Mutating an antibody Fv against acetyl-CoA decarbonylase/synthase subunit epsilon

The target is subunit epsilon of the acetyl-CoA decarbonylase/synthase complex from the TACK group.

Target sequence: MIMMAAVTPWQWGNVPGPRTANVLRPEVAGKMIKAAKRPLLIVGGALLEWRFNGRPLIDFALELGKRGIPIVATSNTLKAFLEKGFDKVLVMSLVDVVNRLQDPKWSLDGKGPYTHVIFLGISYQFESQVLSTLKNFAPHLITISLDRFYHPNASFSFNNLSEKEWGEALNEVLKTI

Starting antibody, with heavy (HC) and light (LC) chains each numbered sequentially: VH: QVQLQESGPGLVAPSQSLSITCTVSGFSRTGWVVNWVRQPPGKGLEWLGMIARSGKEKYNSALKSRLSISKDNSKSQVFLKMNSLHTDDTARYYCAREFVIYFEYWGQGTTLTVSS VL: DIVLTQSPASLSASVGETVTITCRASGNLGGMLAWYQQKQGKSPQLLVYYAFILADGVPSRFSGSGSGTQYSLKINSLQPEDFGSYYCQHQKNFLWTFGGGTKLEIK

Every structure and effect described here is a computer prediction, and none has been measured in a lab.

What does shortening an acidic side chain do in HC E98D? The glutamate, in CDR-H3, only grazes target W12. The predicted effect is strongly negative, and the antibody can no longer be placed reliably on the target. So faint a contact does not explain this, though the glutamate's reach may help support its own loop.

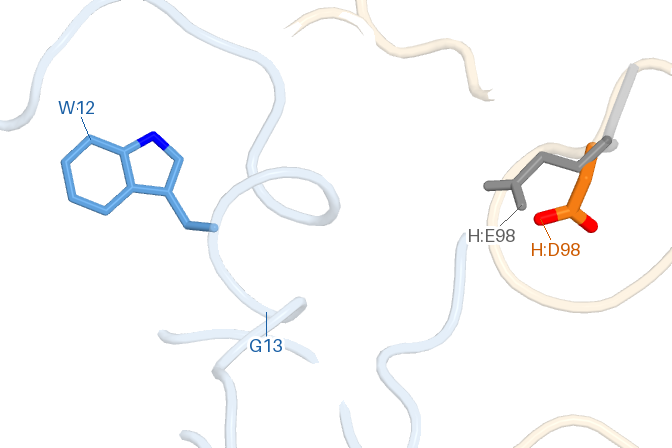
HC E98D, with the old side chain in gray, the new one in orange, and target W12 and G13 in blue. The close-ups each come from a single predicted structure, whose polar contacts are dashed; the discussion ignores those that don't recur across predictions.

Does it matter which positive residue sits in CDR-H2, as in HC K56R? The lysine rests against target P16. Predicted affinity is essentially unchanged. The arginine finds no lasting partner, while HC I101 picks up contact with target A21. The lysine's contact seems dispensable, and the starting design remains the current lead.

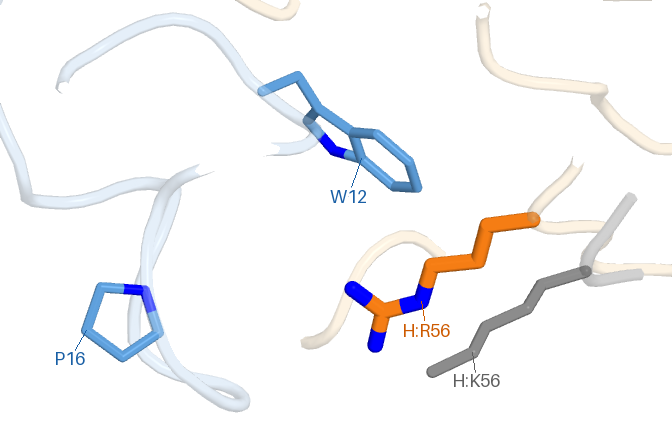
HC K56R with target W12 and P16.

Can a framework ring give way to a charge, with LC Y49R? The tyrosine brushes target K31. This design is predicted to bind far worse and yields no trustworthy pose. Repulsion between the arginine and that lysine is one possible cause, and losing a ring that supports neighboring CDR-L2 is another.

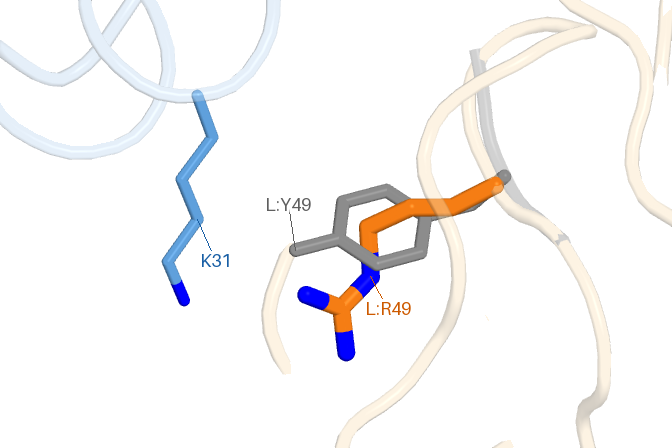
LC Y49R laid onto the earlier design's pose, beside target K31.

What happens when both chains change, in HC R29F + LC F94L? The CDR-H1 arginine has no regular target contact, and the CDR-L3 phenylalanine lies against target P16 and G17. Predicted affinity decreases sharply. With no dependable pose to inspect and neither mutation tested alone, the loss cannot be assigned to either.

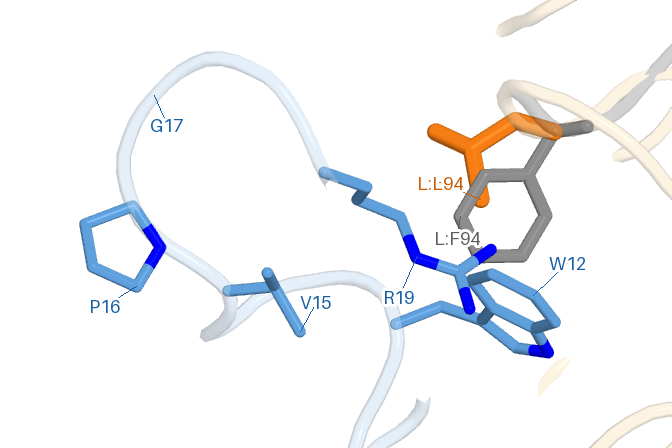
LC F94L with target W12, V15, P16, G17 and R19.

How does CDR-L1 take a long, flexible side chain in LC G30M? The glycine makes only glancing contact with target I142, S155 and F156. The predicted effect is positive. Methionine settles against target K135 and S155, probably covering surface that glycine cannot reach, such as the lysine's hydrocarbon stem. This design becomes the current lead.

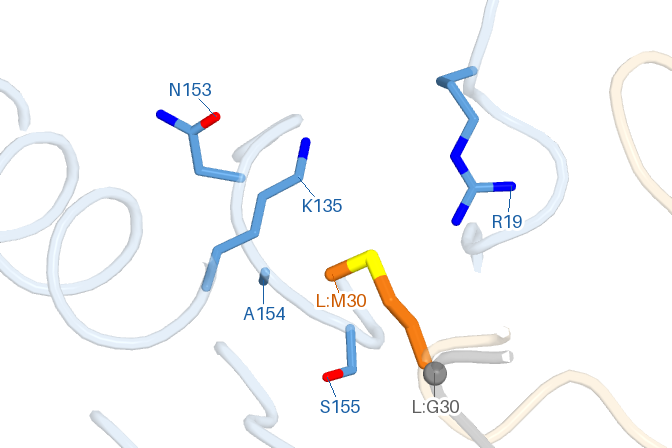
LC G30M with target R19, K135, N153, A154 and S155.

What follows from LC M30R + LC I53L? The methionine leans on target K135 and S155, and the CDR-L2 isoleucine on target K31 and M32. The pair is predicted to bind much worse than the current lead. Both new residues keep those partners, and the arginine adds hydrogen bonds to the backbone of target N153 and A154, but it also brings positive charge close to target K135. Nearby, LC F52 trades target I142 for M32, A35 and A36, and LC Y50 loses target L24. Repulsion plausibly outweighs the hydrogen bonds, although the leucine may share the blame.

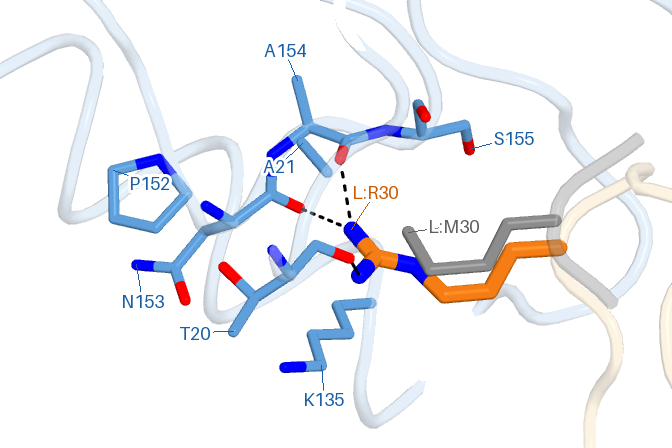
LC M30R with target T20, A21, K135, P152, N153, A154 and S155.

What difference does a single methyl group make, in LC G31A? This CDR-L1 glycine lightly touches target I142 and F156. The predicted effect is large and negative, and no credible pose emerges. There may be no room for a side chain here, or the loop may need a backbone shape that glycine adopts most easily.

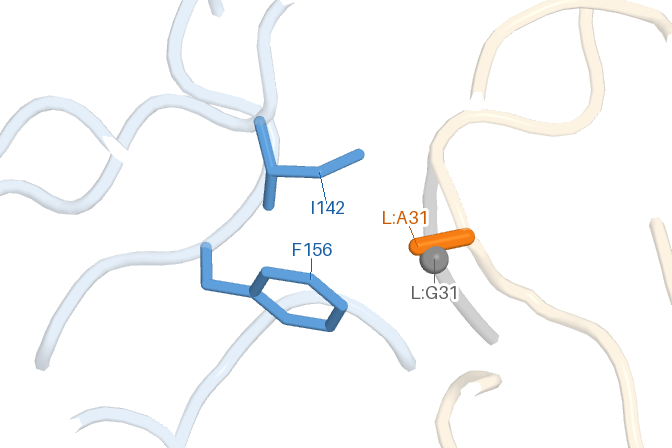
LC G31A with target I142 and F156.

Suppose CDR-L3 gains one ring and loses another: how does LC K92Y + LC F94N fare? The lysine has no consistent partner, while the phenylalanine in the current lead sits against target W12 and P16. Predicted affinity increases, and both mutations are carried forward. The tyrosine lies along target R19, the asparagine makes no lasting contact, and the pose shifts. Target R19 also gains packing from LC M30 and hydrogen bonds with LC H90 and the backbone of LC N28, while LC Y50 loses target L24. This gathering around the arginine likely explains the gain, though neither mutation can be credited alone.

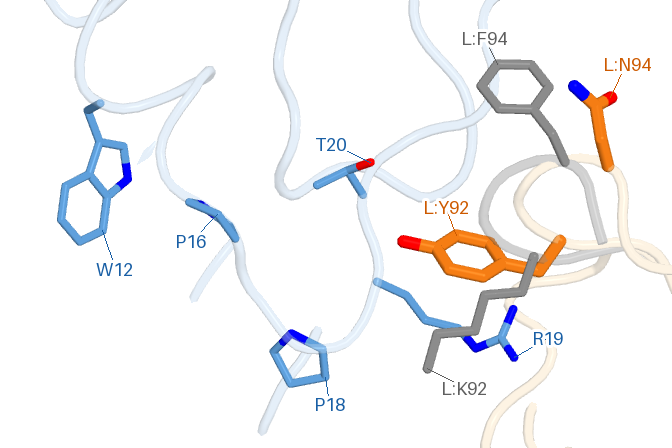
LC K92Y + LC F94N with target W12, P16, P18, R19 and T20.

Would a tyrosine suit CDR-H3, as HC I101Y? The isoleucine just reaches target N22. The design is predicted to bind far worse. Tyrosine makes fuller contact with that asparagine, but the pose moves, so its bulk may be accommodated at the expense of the fit elsewhere.

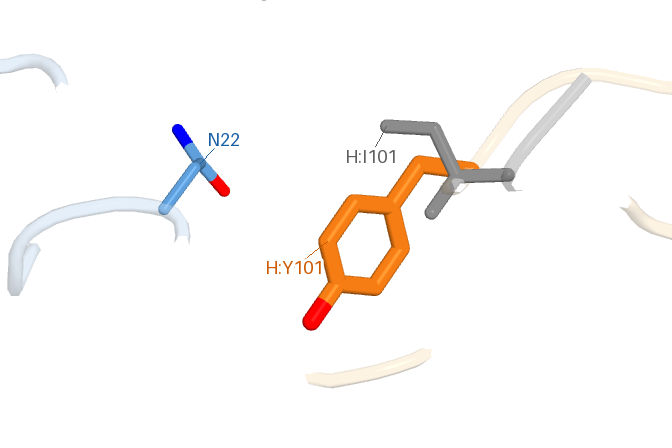
HC I101Y with target N22.

And what about a negative charge next door, with HC V100E? The CDR-H3 valine skims target R25. Predicted affinity increases greatly, making this the current lead. Glutamate forms a salt bridge with target R25 and packs against target V28. It seems to serve both neighbors, offering a carboxylate to the arginine and a short hydrocarbon stem to the valine.

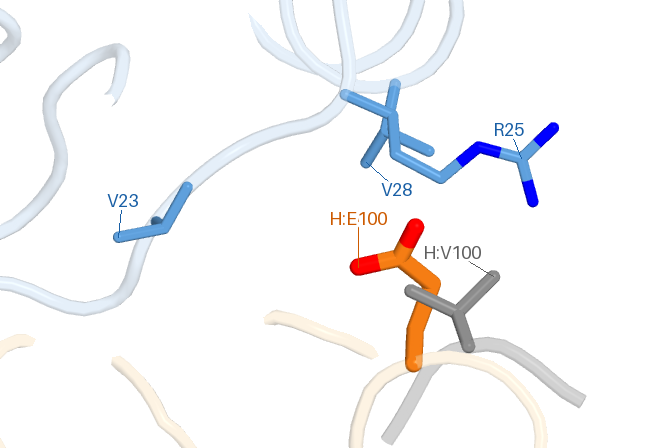
HC V100E with target V23, R25 and V28, the old binder laid onto the new pose.

What comes of trimming CDR-H2 with HC R53S? This arginine touches target N14 in the starting design but has no stable partner in the current lead. The predicted effect is neutral, and the mutation is not kept. Serine also stays clear of the target, which suggests the position now contributes little.

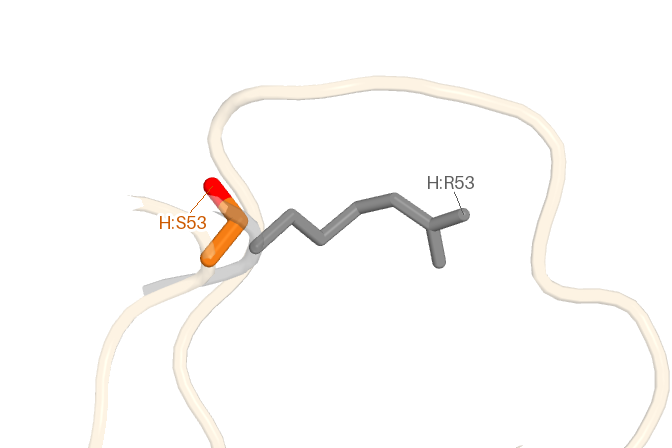
HC R53S, with no target residue near enough to draw.

How does an aromatic side chain do beside hydrophobic target residues, in LC G31Y? The glycine still grazes target I142 and F156. Predicted affinity decreases steeply, leaving no reliable pose. Since alanine and tyrosine fare alike despite their different sizes, glycine itself appears to be needed, for tight spacing or for loop shape.

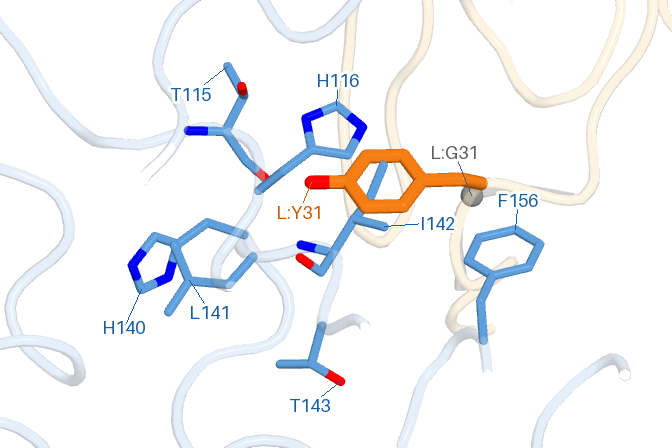
LC G31Y laid onto the earlier design's pose, with target T115, H116, H140, L141, I142, T143 and F156.

Does ring size matter in CDR-H1, with HC W32Y? The tryptophan, whose backbone hydrogen-bonds to target N14 in the starting design, makes no persistent contact in the current lead. The design is predicted to bind about equally well. The pose shifts, but tyrosine finds no partner either, which probably explains the indifference. The current lead stands.

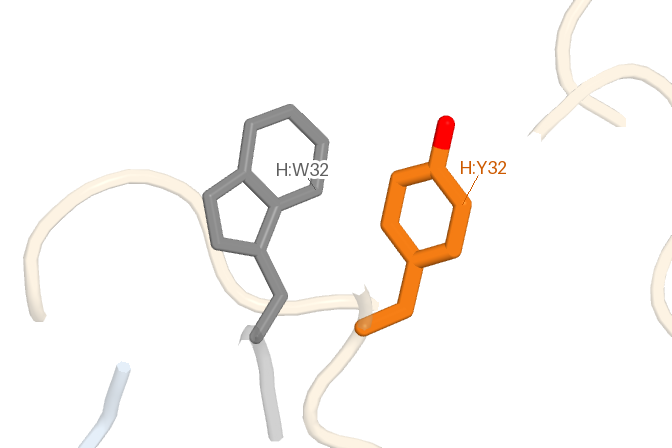
HC W32Y, the old binder laid onto the new pose, with no target residue near enough to draw.

What do two earlier mutations do together, as HC I101Y + LC I53L? The HC isoleucine brushes target N22, and the LC isoleucine rests on target K31 and M32. The predicted effect is strongly negative. Tyrosine only skims target N22 and V23, leucine keeps the old partners, and the pose shifts, with LC F52 losing target T115. The tyrosine is the likelier culprit, having been harmful alone in an earlier design, but the leucine is never tested by itself.

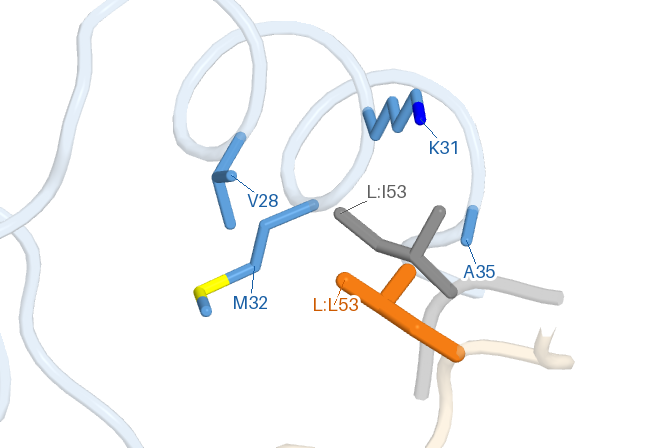
LC I53L with target V28, K31, M32 and A35.

The best design overall carries HC V100E + LC G30M + LC K92Y + LC F94N. It is predicted to bind far better than the starting antibody, and its interface is modelled with confidence.

Final sequence: VH: QVQLQESGPGLVAPSQSLSITCTVSGFSRTGWVVNWVRQPPGKGLEWLGMIARSGKEKYNSALKSRLSISKDNSKSQVFLKMNSLHTDDTARYYCAREFEIYFEYWGQGTTLTVSS VL: DIVLTQSPASLSASVGETVTITCRASGNLMGMLAWYQQKQGKSPQLLVYYAFILADGVPSRFSGSGSGTQYSLKINSLQPEDFGSYYCQHQYNNLWTFGGGTKLEIK

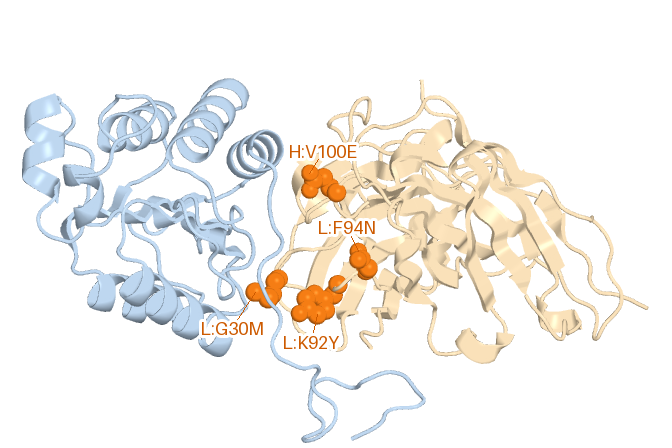
The whole final complex, with the target in pale blue, the binder in pale orange, and side chains that differ from the start as orange spheres.

So what does this target want from a binder? The predictions favor an interface carried mostly by the light chain, with aromatic and hydrophobic side chains at its center. LC Y50 covers target L24, V28, M32 and F156 and hydrogen-bonds to target N22. LC F52 lies against target A35, K37, T115, H116 and I142, LC I53 against target K31 and M32, and LC M32 against target N22 and F156. Framework residues LC S67 and LC G68 hydrogen-bond to the target backbone at H140 and P139, respectively.

Around that center, the predictions favor side chains suited to the target's positive residues. Target R25 takes an acid at HC 100, alongside the ring of HC F99. Target K135 and R19 take an uncharged methionine at LC 30. Target R19 also takes hydrogen bonds from LC N28 and LC H90 and packing from LC Y92, which bonds to the backbone of target P18 and is tested only together with LC N94.

The predictions also favor keeping LC G31, LC Y49 and HC E98, however light their contacts look, and avoiding tyrosine at HC 101. Positive charge near target K31 or K135 is suspect, as is leucine at LC 53, though those causes are not isolated. The mutations tried at HC 32, HC 53 and HC 56 make little predicted difference.